The target is a DUF3768 domain-containing protein from uncultured Tateyamaria sp.

Target sequence: MRATARTDTRQPEYINCPVERQLIADQNDLFRRAWPLAPMLGRFKMASDIAARSGEFQLACLEAVRHYDNFTLDTDLQGTHRTGAFKVEGETVCFEISLLDETYKNRSAAPADLGKTRRVLTIYSPQDL

Starting nanobody (VHH) binder, numbered sequentially: EVQLQESGGGLVQAGGSLRLSCAASGRTSGIIIVGWFRQAPGKEREFVAEISGLVDLTYYADSVKGRFTISRDNAKNTVYLQMNSLKPEDTAVYYCAALSVDKELKAYWGQGTQVTVSS

Predicted structure:
Amino acid sequence: MRATARTDTRQPEYINCPVERQLIADQNDLFRRAWPLAPMLGRFKMASDIAARSGEFQLACLEAVRHYDNFTLDTDLQGTHRTGAFKVEGETVCFEISLLDETYKNRSAAPADLGKTRRVLTIYSPQDL
Amino acid sequence: EVQLQESGGGLVQAGGSLRLSCAASGRTSGIIIVGWFRQAPGKEREFVAEISGLVDLTYYADSVKGRFTISRDNAKNTVYLQMNSLKPEDTAVYYCAALSVDKELKAYWGQGTQVTVSS
Repeated sequence: MRATARTDTRQPEYINCPVERQLIADQNDLFRRAWPLAPMLGRFKMASDIAARSGEFQLACLEAVRHYDNFTLDTDLQGTHRTGAFKVEGETVCFEISLLDETYKNRSAAPADLGKTRRVLTIYSPQDL
Repeated sequence: EVQLQESGGGLVQAGGSLRLSCAASGRTSGIIIVGWFRQAPGKEREFVAEISGLVDLTYYADSVKGRFTISRDNAKNTVYLQMNSLKPEDTAVYYCAALSVDKELKAYWGQGTQVTVSS
């Protein structure tokens, strides 16, 4: 029996529970689309190569992150919409979302709980690695 | 491209320990996330643990928290999964996966290593 596509009916684990996985994915989408208008959800940052680029390049990166919807199992291993990659001016740019606690110092113990989770979205290029 | 080779699987009694290794080769400089997944017969593949090198954070499935530890050795391009207090429910094929970026972000998968925990 199936509940919905890509769902898992086993006991609730925040990543392996299909309901919680989808909730985390939805919250990651909300965060990307709402920033900077919801600063208590998290922060954006740019790694060194991106931070050194022109303002126009950086704005294009922010717009691409905001509109990004090309999540696949081959590029987003857990299916939580935490990673992606796009092109700006022909160059590859990536993002990764970290799920942290309210202090930003430790991983979230309850990633699906929006009130207890803070997000850091890092925009980076292959040169930043 | 990246090649991943898992090792360290085997048969172990409940309560025992195993350490899995995932050795990466090829164009390893772009690897940003390495994760472990597992699949038991007749079940969907499930997340076990991951480590992000970009932000140096680890994540674990609730079913393995406190028992499993993921770590890495960058000099050897190898990620480890230390599995302690093993239970029969941990029986599965364990797969290593890496997200790597070159021209695009892409996932690479190992071929899997069998872990069998007998009661």

All structures and binding outcomes here come from computational prediction rather than measurement.

The first variant is G53->F/K103->P, in binder CDR2 and CDR3. The starting design has no reliable pose, so the old contacts are unknown. For the binder in complex with the target, this is predicted to be an affinity-enhancing change, and it becomes the parent sequence. P103 only grazes target K87 and T92, and F53 has no consistent partner. The benefit may be indirect, since losing a glycine and gaining a proline can each stiffen a loop.

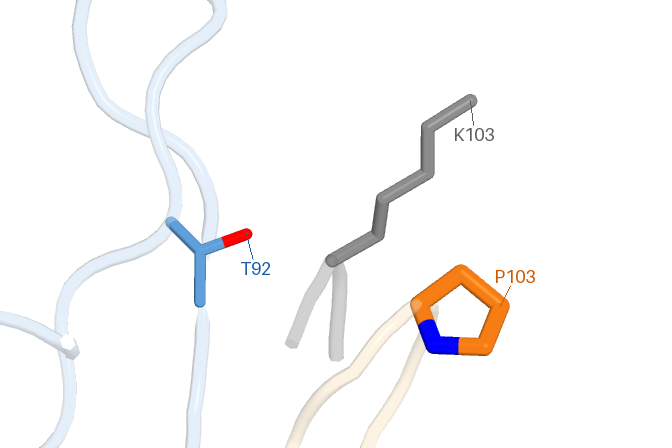
K103->P near target T92, with the old side chain gray, the new one orange and target residues blue. Dashes in these pictures mark polar contacts in a single prediction; some don't hold up in repeat predictions, and the text doesn't count them.

In S52->G/A97->S, binder S52 (CDR2) starts out hydrogen-bonded to target E96, and A97 (CDR3) rests against target L77. When these mutations are applied, modelled contact with the target should weaken greatly. No reliable pose remains. Glycine has no hydroxyl to offer E96, and serine puts a polar group beside a leucine, so either could be responsible.

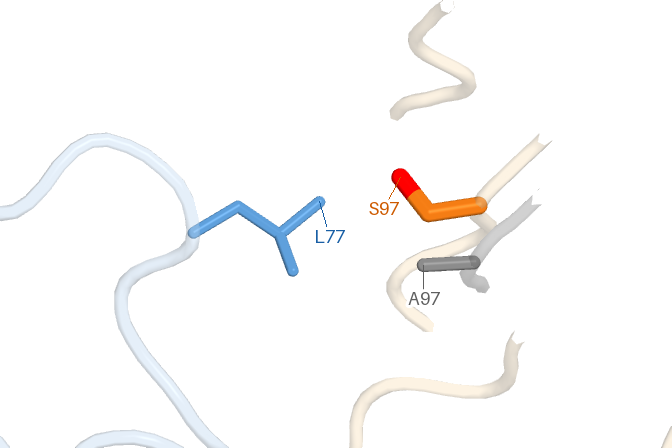
A97->S with target L77.

S52->N/L54->I changes the same serine and binder L54 (CDR2), which lies against target T122, Y124 and L129. The expectation is that it weakens binding severely. The complex has no dependable structure. Asparagine may be too long for the E96 hydrogen bond, or isoleucine's branch near the backbone may fit the patch poorly.

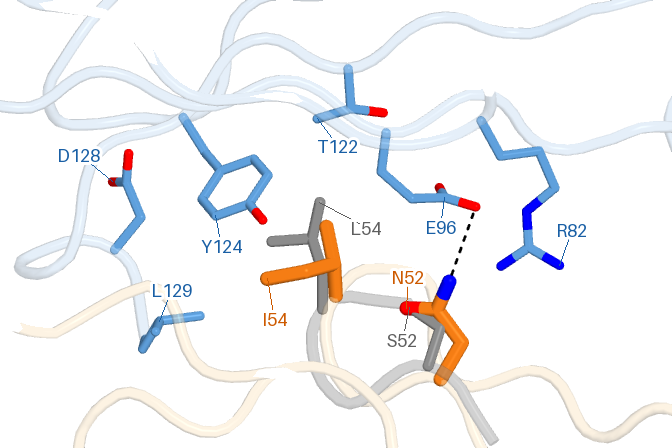
L54->I and S52->N with target R82, E96, T122, Y124, D128 and L129.

L99->F/K106->R alters CDR3, where binder L99 contacts target T75, L77 and T83, and K106 skims target D74. Note on this pair: predicted binding goes down sharply. The binder finds no convincing placement. Crowding by the phenyl ring seems likelier than harm from a peripheral swap that keeps its charge, but neither mutation is tested alone.

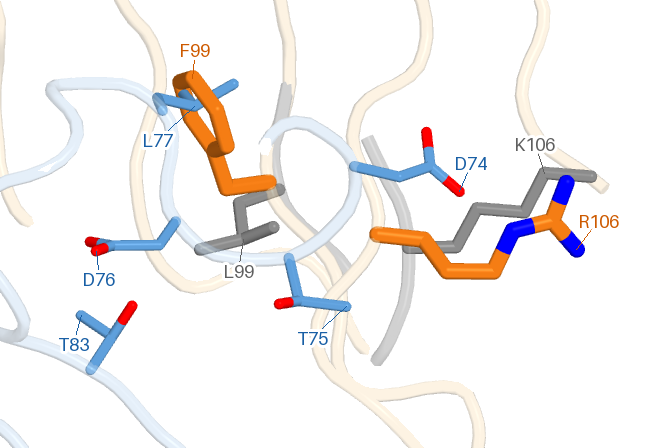
L99->F/K106->R overlaid on the parent pose, with target D74, T75, D76, L77 and T83.

E50->Y/L105->S replaces a CDR2 glutamate that hydrogen-bonds to target Q78 and forms a salt bridge with target R82, plus a CDR3 leucine lying on target T75, G84 and A85. In complex with the target, the variant is predicted to be a strongly affinity-reducing change. Its pose is unresolved. Tyrosine cannot supply the salt bridge and serine gives up nonpolar surface, so both are plausible causes.

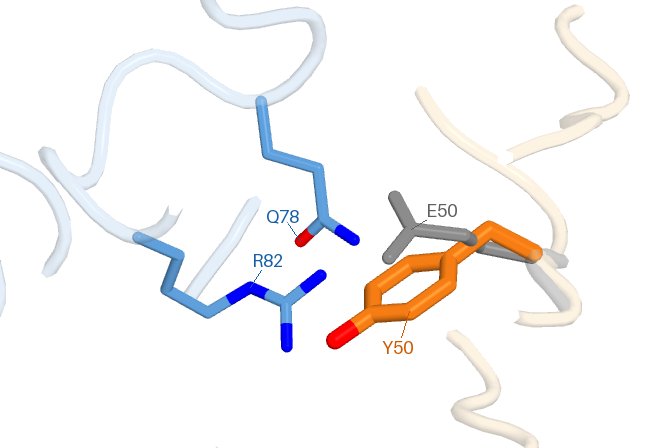
E50->Y overlaid on the parent pose, with target Q78 and R82.

I31->Y/E50->Y changes that glutamate again, along with binder I31 (CDR1), which only brushes target L129. When both are applied, predicted contact should weaken markedly. Again no trustworthy pose emerges. The shared E50->Y suggests that the acid facing target R82 matters, although it is never mutated alone.

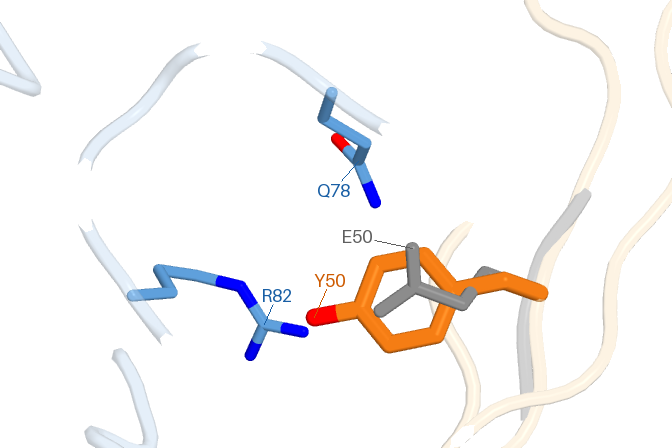
E50->Y superimposed on the parent pose, beside target Q78 and R82.

L105->W enlarges the binder side chain covering target T75, G84 and A85. The prediction is that it leaves binding about unchanged, and the parent sequence stays. Tryptophan keeps those contacts and reaches target T83, while binder V101 gains target P126. However, binder A97 and L99 leave target L77, and binder Y59 leaves target R107. The site apparently has room for a large ring, with gains and losses cancelling.

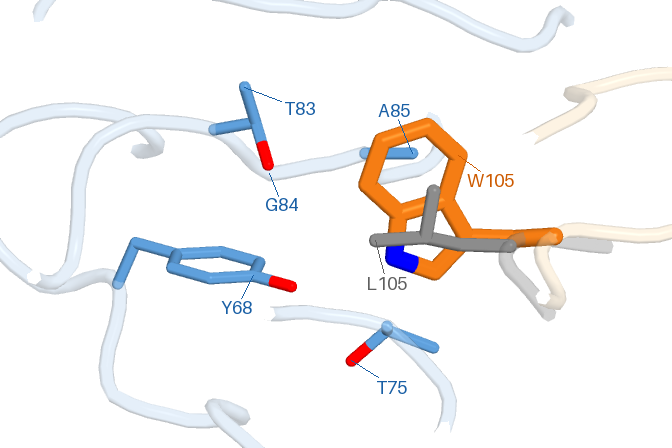
L105->W with target Y68, T75, T83, G84 and A85.

G30->Y/L57->F changes two marginal binder contacts: G30 (CDR1) near target L129, and L57 (CDR2) near target S98 and L100. Note on these mutations: computed binding goes down. Y30 settles on target P126 and F57 on S98 and L100, while binder Y59 loses target R107. The added packing does not explain the decline, though the rings might disturb their loops.

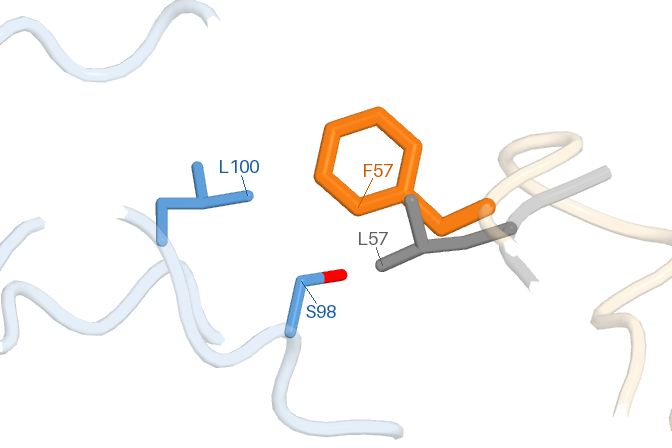
L57->F with target S98 and L100.

In Y59->F/D102->Y, binder Y59 (CDR2) initially hydrogen-bonds to target R82 and leans on R82 and R107, while D102 (CDR3) has no stable partner. For the complex, this is a predicted affinity-enhancing change, and it becomes the parent sequence. F59 retains only the packing against R82, and Y102 lies on target P126. Binder I33 and V101 gain target T83 and T92, respectively, while binder I32 loses target L129 and L99 loses T83. An aromatic ring against proline is a plausible source of the gain, but the mutations are not separated.

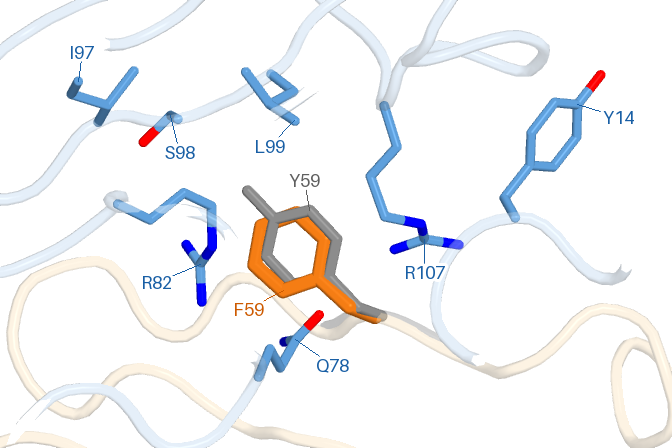
Y59->F with target Y14, Q78, R82, I97, S98, L99 and R107.

S52->D/L57->E puts acids in place of the binder serine bonded to target E96 and the leucine skimming target S98 and L100. When they are applied, modelled contact should weaken greatly. The pose shifts: D52 forms a salt bridge with target R82 but sits close to E96, and E57 has no lasting contact. Binder D62 also approaches target E13, while binder F37 and L54 lose target L77 and T122, respectively. Repulsion between acids and lost packing probably outweigh the new bridge.

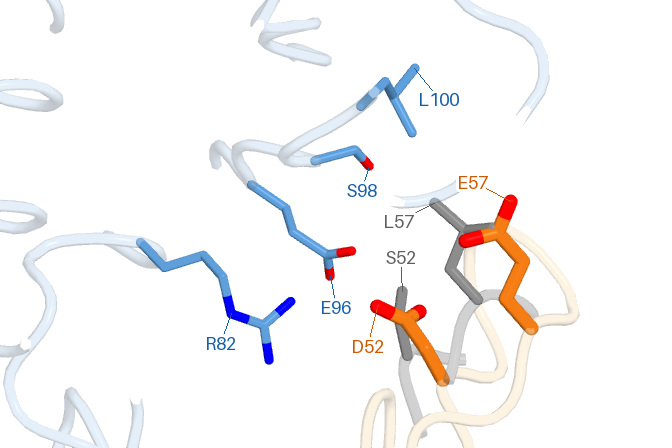
S52->D/L57->E with target R82, E96, S98 and L100.

L57->M changes only that lightly engaged leucine. The expectation is that it weakens binding substantially. Methionine reaches target L100 and R107, and binder F59 moves from target R82 to R107, amid other small rearrangements. These contacts do not account for so large a drop, but every variant that replaces L57 fares worse.

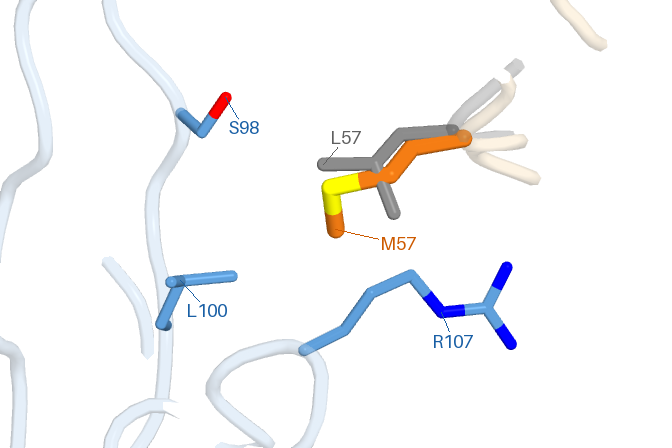
L57->M with target S98, L100 and R107.

A97->L enlarges the binder alanine resting on target L77. Note on A97->L: predicted binding goes down steeply. No credible pose survives. Leucine is nonpolar too, so the likely problem is a lack of room.

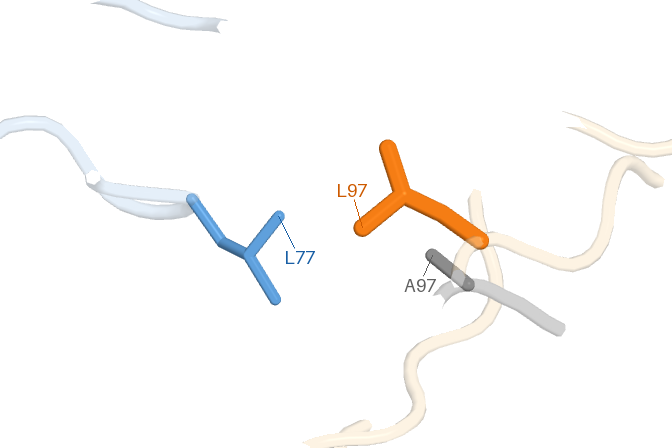
A97->L with target L77.

I31->V/Y102->R alters the binder isoleucine brushing target L129 and the tyrosine on target P126. For the bound nanobody, this is computed to be a strongly affinity-reducing change. V31 has no regular contact, while R102 packs against P126 and hydrogen-bonds to its backbone. Among other shifts, binder L54 loses target L129 and binder F59 loses target R82. A flexible, charged chain may cover proline less well than a ring does, though V31 could contribute.

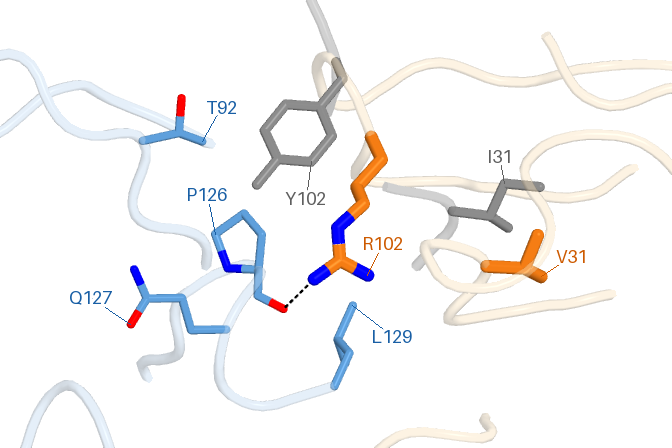
Y102->R and I31->V with target T92, P126, Q127 and L129.

L105->K puts a charge where the binder leucine covers target T75, G84 and A85. When it is applied, predicted contact should weaken drastically. The binder no longer docks reliably. Since tryptophan is tolerated and the serine-containing variant is not, this patch probably needs a sizeable hydrophobic cover.

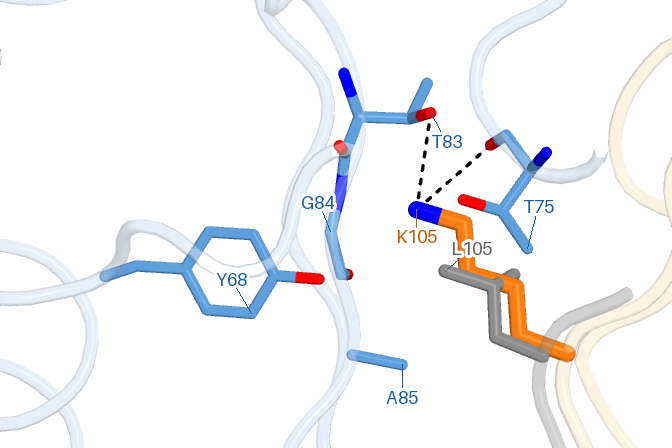
L105->K with target Y68, T75, T83, G84 and A85.

G35->S adds a side chain at a binder CDR1 position with no consistent target contact. The prediction is that it weakens binding considerably. S35 grazes target L77, binder A107 and L99 gain target L77 and T83, respectively, and binder F59 loses target R82. The contacts offer no clear explanation, although even a small polar group may be unwelcome beside L77.

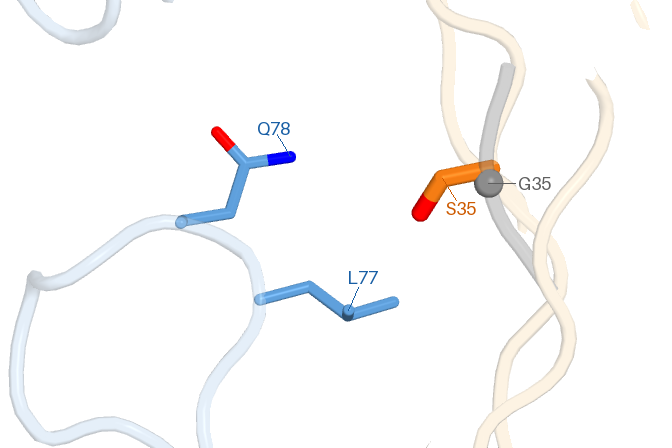
G35->S with target L77 and Q78.

I32->A trims a binder CDR1 residue that presses on target Y124. Note on I32->A: predicted binding goes up greatly, and this variant becomes the parent sequence. A32 now meets target L129, and binder I33 moves from target T83 to E96. Binder F59 and L99 regain target R107 and T83, respectively, while binder V101 loses target T92. Binder E46 also no longer sits near the like charge of target E13. Removing bulk probably lets the binder seat more comfortably.

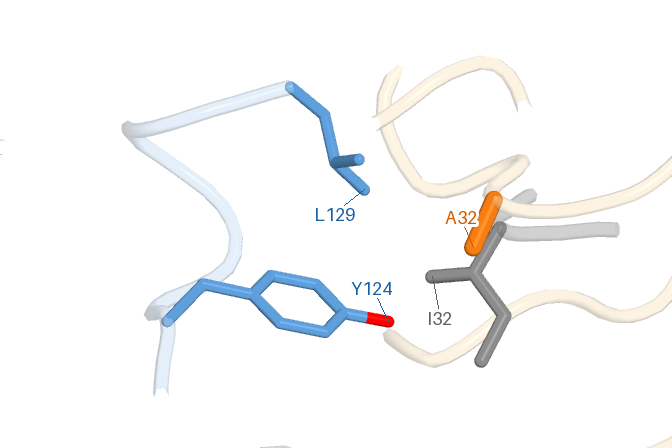
I32->A with target Y124 and L129.

L54->I/L99->I reshapes two binder leucines, L54 on target E96, T122, Y124 and L129, and L99 on target T75 and T83. In the complex, this is predicted to be a strongly affinity-reducing change. I54 trades T122 for target D128, and I99 trades T83 for target L77. Hydrophobicity is essentially preserved, so side-chain shape probably matters at one or both sites.

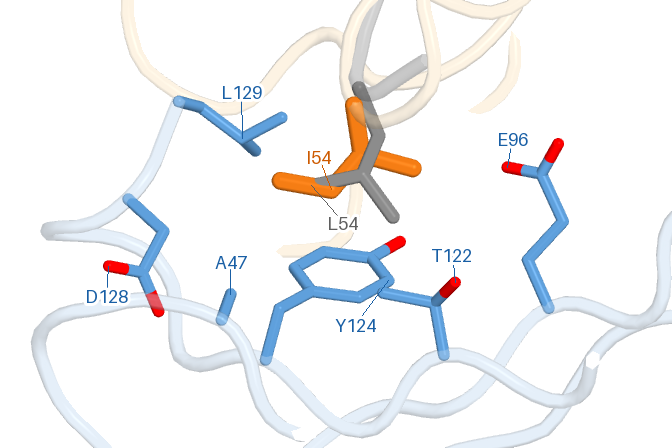
L54->I with target A47, E96, T122, Y124, D128 and L129.

The best design overall carries I32->A/G53->F/Y59->F/D102->Y/K103->P. It has a confidently modelled interface and is predicted to bind far better than the starting nanobody.

Final sequence: EVQLQESGGGLVQAGGSLRLSCAASGRTSGIAIVGWFRQAPGKEREFVAEISFLVDLTFYADSVKGRFTISRDNAKNTVYLQMNSLKPEDTAVYYCAALSVYPELKAYWGQGTQVTVSS

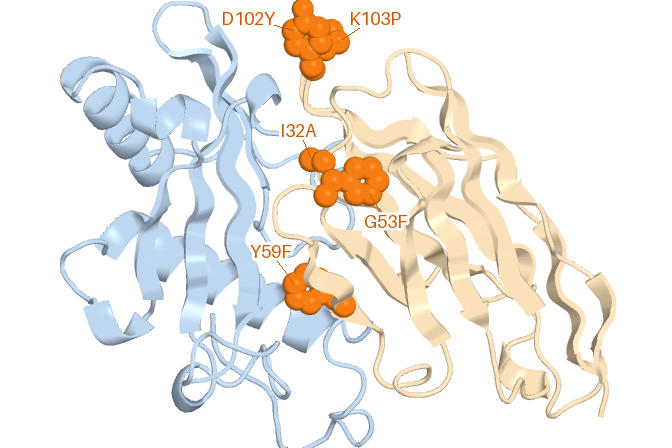
The whole final complex, with the target pale blue, the binder pale orange and side chains that differ from the start as orange spheres.

The predictions favor closely fitted nonpolar side chains around a polar core. In that core, binder E50 supplies an acid for target R82 and Q78, and binder S52 a small hydrogen-bond donor for target E96. Around target Y124, P126 and L129, the favored binder residues are a small A32, leucine at 54, valine at 101 and an aromatic at 102. Target L77, which also meets binder F37 and A107, appears to leave room only for small residues such as binder A97 and G35. Target T75, T83, G84 and A85 suit leucines at binder 99 and 105, with tryptophan tolerated at 105. Binder T58 and F59 engage target R107, and framework residues F47, D62 and S63 meet the target's N-terminal loop.

The predictions argue most directly against bulk at binder 32 or 97, serine at 35, methionine at 57 and lysine at 105. Less certainly, because the mutations come in pairs, they disfavor replacing binder E50, S52, L54, L99 or Y102, or placing an acid beside target E96. Extra contacts alone do not ensure better predicted binding.